User: The target is the stress-response A/B barrel domain-containing protein from Peptostreptococcus: MKHIVLFKFEDRDCLDKVDRLLEETYEKLENTHKVIEGYKFSINCLEDKENNMDIILFVDLASSEALPAYINHPDHQEVLAKLKSLGLKDKSVIDIH
The starting minibinder is: SEESDEEEREIIEELVELMEDVLEEYDRTGDDDVLEKVQKHFIKKAKKFAKLSDNVKFREEDA

Co-folded model of the target and the binder:
């Protein structure tokens, strides 16, 4: 199952912090907690294009049955709270089963 | 309809692979024109397939 998340922030000044935060969090989710099979994200550094999302995050899960363990993991909930405090404006989720 | 759902799933999976490749190219070059077009196309197709198939789900959230 592919779980794809698109993030848009109110201000792009935070993206260096978001980069480090996502890398630290998702490395542990994959390798320490083992609640995901893999991850990849990329920061879209496009200046002032209204319709562009700032970050796309790809999360590989063993199946749709693995999603609750990832979604409800304390480190995942914490990283989302931190993203919101950094100015997360929009989030889109695409699940491909 | 199951055959149509499988074909649409294959198309969206190919778009995911294209999106991953385009993101790697963008990370290397900083050229955002291709990334923007592929990203818009990917989102448009994901929204369409989510209406037609239970194999793709799309949701938007205000943070």
């Amino acid at each position: 199952m592919k779980h794809i998340v698109l993030f848009k922030f109110e201000d792009r000044d935070c993206l260096d912090k978001v980069d480090r935060l996502l890398e630290e969090t998702y490395e542990k989710l994959e390798n320490t907690h083992k609640v995901i099979e893999g991850y990849k994200f990329s920061i879209n550094c496009l200046e002032d294009k209204e319709n562009n999302m700032d970050i796309i995050l790809f999360v590989d899960l063993a199946s749709s049955e693995a999603l609750p363990a990832y979604i409800n993991h304390p480190d995942h909930q914490e990283v989302l709270a931190k993203l919101k405090s950094l100015g997360l404006k929009d989030k889109s989720v695409i699940d491909i089963h | 309809s199951e055959e149509s759902d499988e074909e649409e799933r294959e198309i969206i999976e190919e778009l995911v692979e294209l999106m991953e490749d385009v993101l790697e190219e963008y990370d290397r070059t900083g050229d955002d024109d291709v990334l923007e077009k592929v990203q818009k196309h990917f989102i448009k197709k994901a929204k369409k397939f989510a209406k037609l198939s239970d194999n793709v789900k799309f949701r938007e959230e205000d943070a």
How does it sit?

Model: Every structure and binding effect described here is computed, not measured. The binder's first helix lays I12, V16, M19 and L23 across target strands bearing I4, I56, F58 and I96. Its second helix runs from the target loop around L46, K49 and N52 to target I4 and I94, which meet binder F42. The binder's tail pairs, backbone to backbone, with the target stretch from K89 to H97. This design is the first incumbent, the best so far, on which a mutant is built.

User: What does F58Y do in the binder's strand?

Model: F58Y is predicted to strengthen binding and is carried forward. Either ring rests on target S92 and I94, while binder E61 gains packing against target K91. The added hydroxyl may suit a partly exposed site, though it has no evident partner.

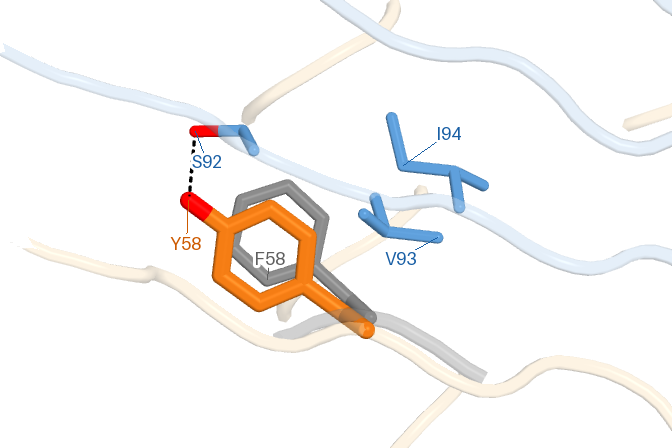
F58Y beside target S92, V93 and I94, with the old side chain gray, the new one orange and target residues blue. Each close-up shows one of several predicted models, with close polar atoms joined by dashes; the description keeps to bonds found in a majority of the models.

User: What about R59S with A63Q?

Model: This mutant is expected to be a far weaker binder. In the incumbent, R59 lies against target V93 and A63 against target L88 and K89, but the mutant cannot be placed reliably. Losing arginine's long side chain may loosen the strand pairing, though neither mutation is isolated.

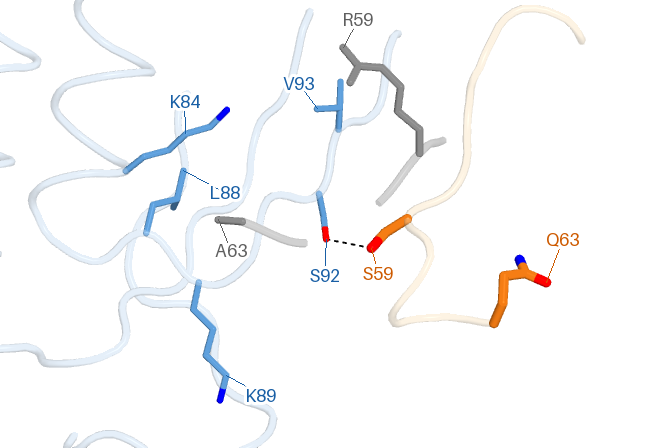
R59S and A63Q with target L88, K89 and V93.

User: And L23F, in the first helix?

Model: L23F is expected to hurt, so leucine stays. Leucine touches target S42, I56 and F58, whereas phenylalanine keeps only S42. The rigid ring seems to fit poorly in these surroundings.

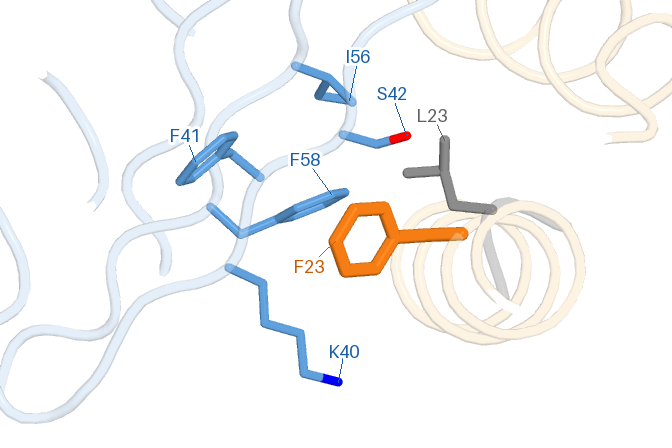
L23F near target S42, I56 and F58.

User: How does M19G fare?

Model: Its predicted effect is positive, making this the incumbent. Methionine covers target I56 and F58, which glycine only grazes. Binder L15 and V16 now reach target I96, and E20 replaces E24 in the salt bridge to target K40, although some packing on target S42 and L6 goes. Glycine usually destabilizes helices, but removing bulk may let this one settle differently.

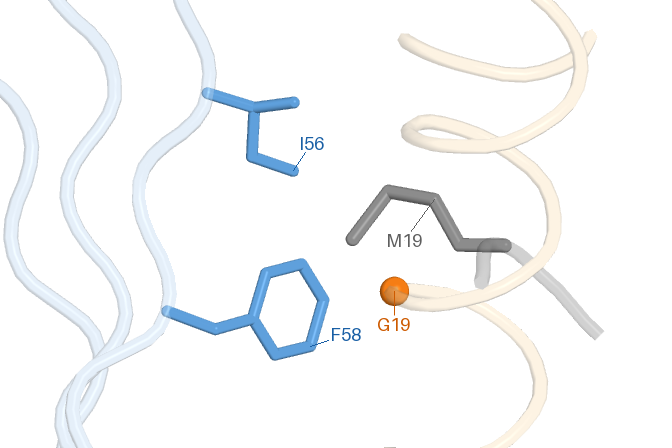
M19G opposite target I56 and F58.

User: What happens with D32E and A63Q together?

Model: The pair is predicted to strengthen binding, and both join the incumbent. In the second helix, E32 keeps its contacts with target L46, E47 and K49, adds a backbone hydrogen bond with N52, and in this pose avoids a close approach to E47's negative charge. Binder Q63 makes the same contacts as alanine. That hints at D32E, but the credit cannot be divided.

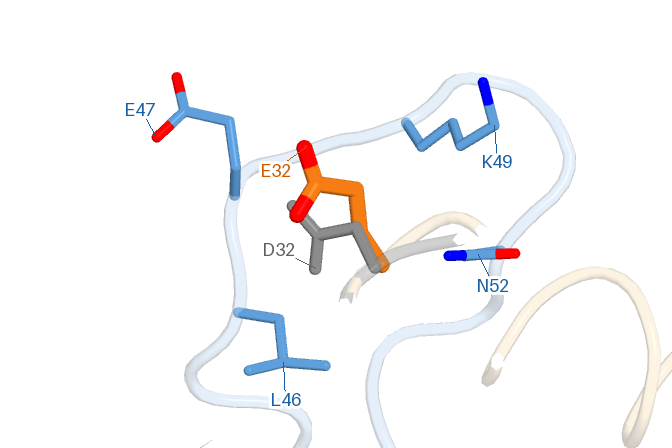
D32E with target L46, E47, K49 and N52.

User: What does L23F do on this incumbent?

Model: Here it is predicted to weaken binding greatly. The ring touches target S42 and I56 but gives up K40 and F58, and binder Y26 loses its packing on target S42, I43 and N44. Two aromatic rings a helical turn apart may crowd each other.

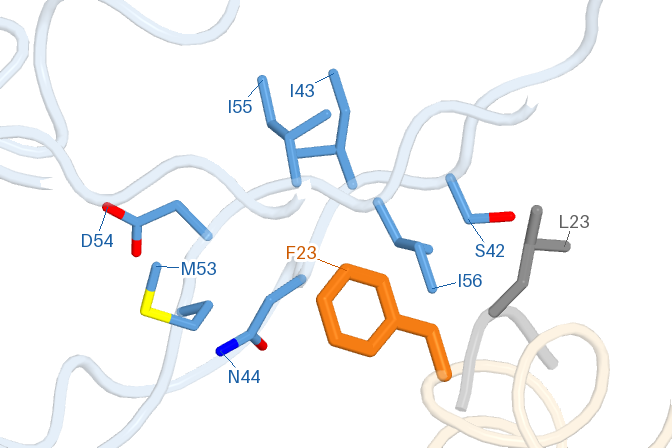
L23F near target S42, I43, N44 and I56, with the old binder overlaid on the new pose.

User: And R28I with G30M?

Model: The predicted effect is strongly negative. Both original residues sit in the loop between the binder's helices, just brushing target L46, and no dependable pose emerges for the mutant. The turn may be disturbed, but either mutation could be responsible.

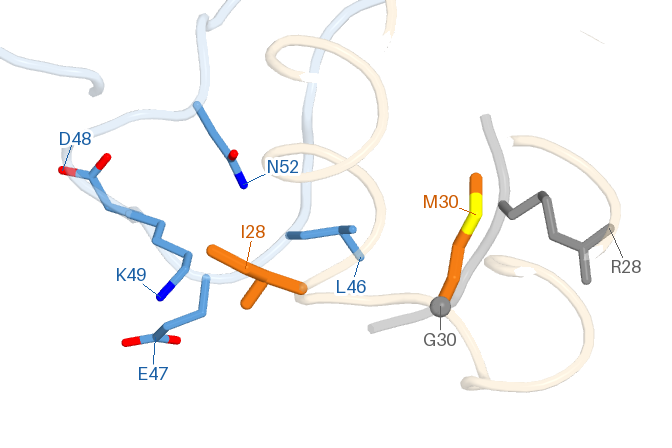
R28I and G30M overlaid on the earlier pose, near target L46, E47 and K49.

User: What about V56F?

Model: V56F is expected to hurt badly. Valine, in the binder's strand, hardly meets target D95, and with phenylalanine the binder's placement becomes uncertain. So slight a contact does not explain the loss; perhaps the ring obstructs strand pairing.

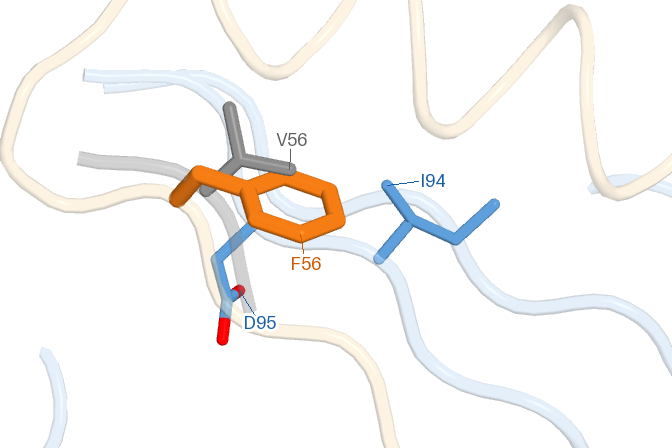
V56F beside target I94 and D95.

User: Does D62E matter?

Model: Predicted binding is essentially unchanged, so the incumbent stands. Either acid puts a negative charge on the binder's strand close to target D90, so any repulsion probably remains.

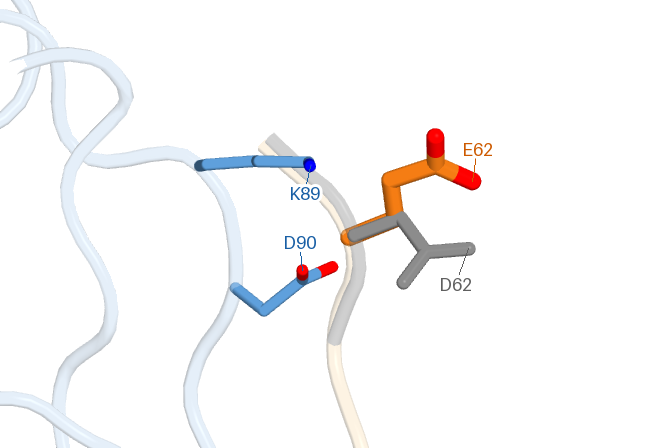
D62E beside target K89 and D90.

User: How about D27E with F42L?

Model: This mutant is expected to be a weaker binder. E27 preserves the first helix's hydrogen bond to target S42, while L42 in the second helix keeps target I94 but loses I4. Binder V16 also parts from target I96. Leucine may underfill the hydrophobic patch, though its effect is not separated from that of D27E.

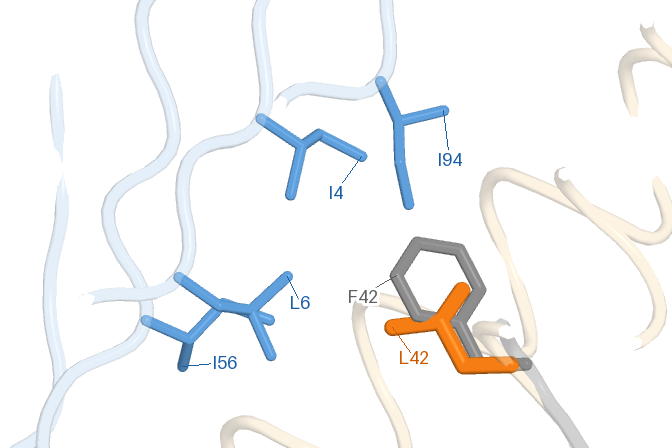
F42L among target I4, L6, I56 and I94.

User: And E36S, in the second helix?

Model: The predicted effect is neutral, and E36 stays. Serine trades a salt bridge to target K49 and a hydrogen bond to N51 for a hydrogen bond to N52. These polar contacts appear exchangeable.

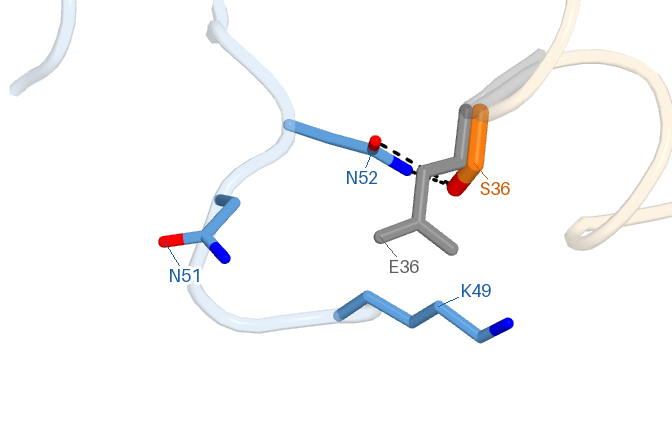
E36S with target K49, N51 and N52.

User: What does Y26M do?

Model: Y26M is expected to help, giving a new incumbent. Near the first helix's end, tyrosine spans target S42 to N44 and D54 to I56, and hydrogen bonds to the M53 backbone. Methionine gives up that bond and target I43 and D54, but nestles against M53 and retains the rest. A flexible nonpolar chain may follow this surface better.

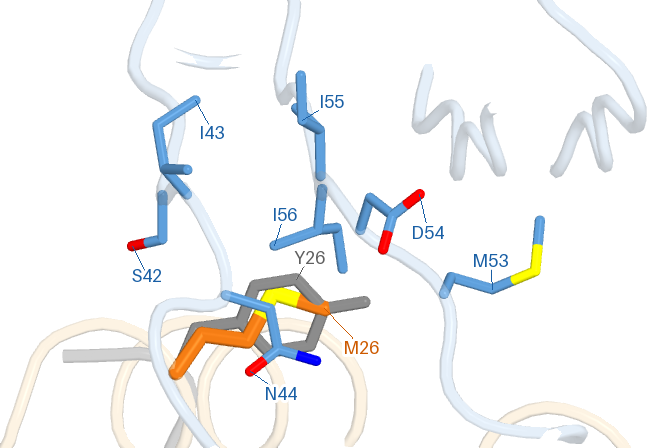
Y26M against target S42, N44, M53, I55 and I56.

User: And L35V?

Model: L35V is predicted to weaken binding. From the second helix, leucine reaches target L46 and N52, while valine reaches only L46. Its shorter reach and lower helix preference could both contribute.

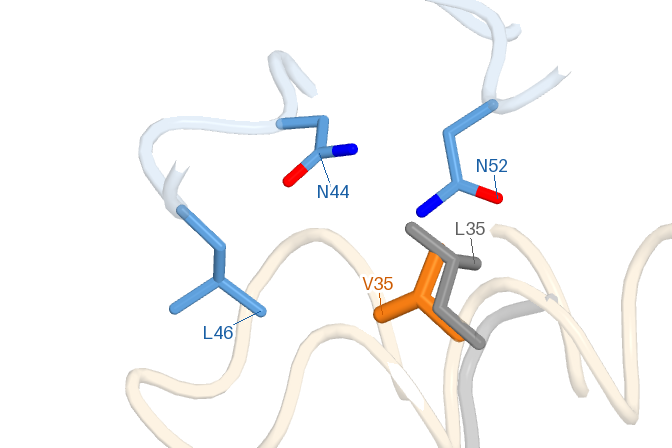
L35V near target N44, L46 and N52.

User: What about reversing a charge with D27R?

Model: D27R is expected to make little difference and is not kept. Arginine hydrogen bonds to target S42, which aspartate now scarcely touches. Competition from water may leave that bond worth little.

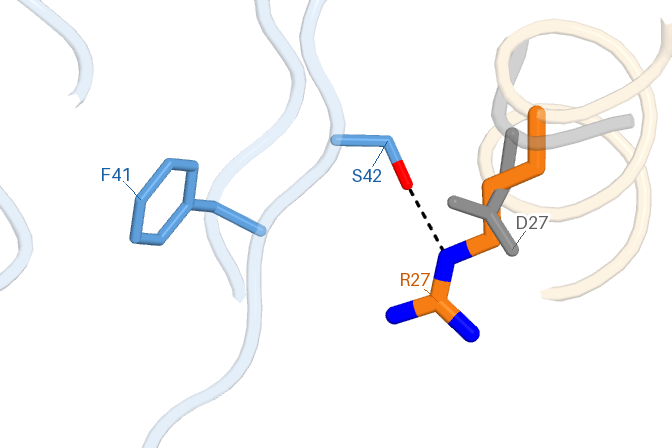
D27R beside target F41 and S42.

User: How does L23F with E32A fare?

Model: Binding is predicted to stay about level, so neither is adopted. Binder F23 retains target K40, I56 and F58 and adds F41, while A32 loses target L46 but removes the charge near E47. The mutations could be individually neutral or could cancel.

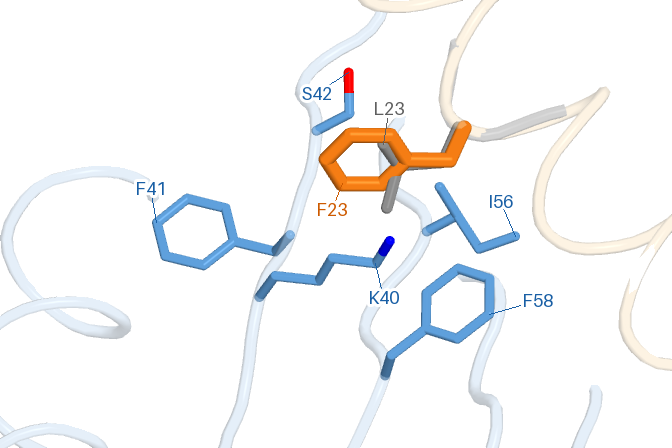
L23F with target K40, F41, S42, I56 and F58.

User: And G30L?

Model: Its predicted effect is negative. Either residue only skims target L46, so the contacts offer little explanation. The binder's loop may need backbone angles that glycine adopts more easily.

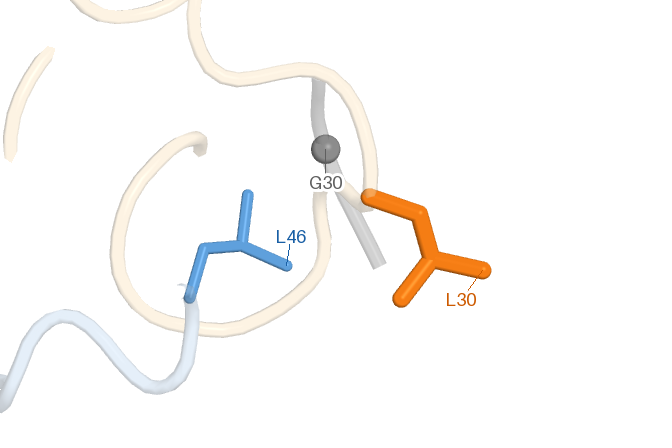
G30L near target L46.

User: What does L23F alone do now?

Model: It is expected neither to help nor to hurt, and leucine remains. The ring keeps leucine's contacts and adds target F41. Only Y26M separates this incumbent from the one where L23F is most damaging, which suggests that methionine leaves room that tyrosine does not.

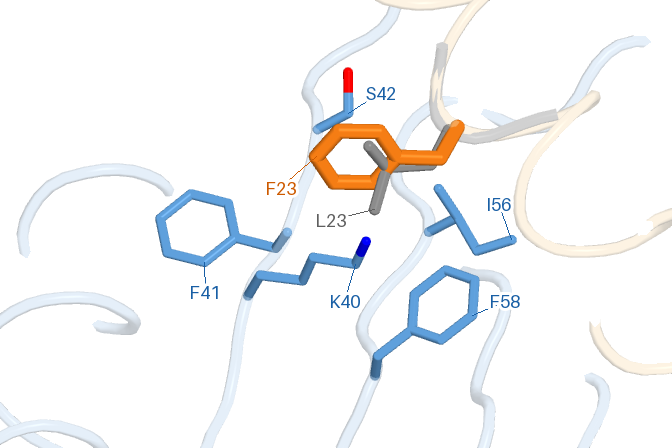
L23F among target K40, F41, S42, I56 and F58.

User: Which design is best overall?

Model: The incumbent carrying M19G, Y26M, D32E, F58Y and A63Q is expected to be a far stronger binder than the start, and its interface is modelled with confidence: SEESDEEEREIIEELVELGEDVLEEMDRTGDEDVLEKVQKHFIKKAKKFAKLSDNVKYREEDQ

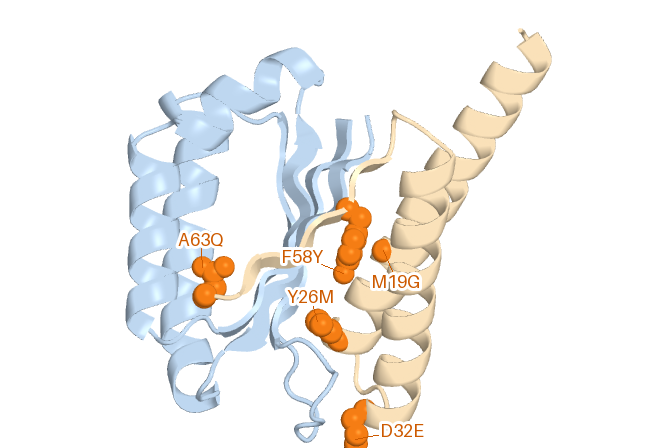
The final complex, with the target pale blue, the binder pale orange and side chains that differ from the start as orange spheres.

User: What does this target want from a binder?

Model: The predictions favor nonpolar cover for the target's strands, alongside a paired strand. Binder I12, L15 and V16 cover target I96, L23 and M26 cover the area around target I56, and F42 meets target I4, L6 and I94. Fit seems to count more than bulk: on the binder, glycine is preferred to methionine at 19, methionine to tyrosine at 26, and leucine to valine at 35.

The binder's tail bonds to the target backbone through N55, K57, R59, E61 and Q63, with tyrosine favored at 58. Binder acids E20, E36 and E61 meet target K40, K49 and K91, respectively, although serine serves about as well at 36.

The predictions argue against phenylalanine at binder position 56, leucine at 30, and phenylalanine at 23 while 26 is tyrosine. Keeping binder R28, F42 and R59 also looks prudent, though that evidence comes only from paired mutations.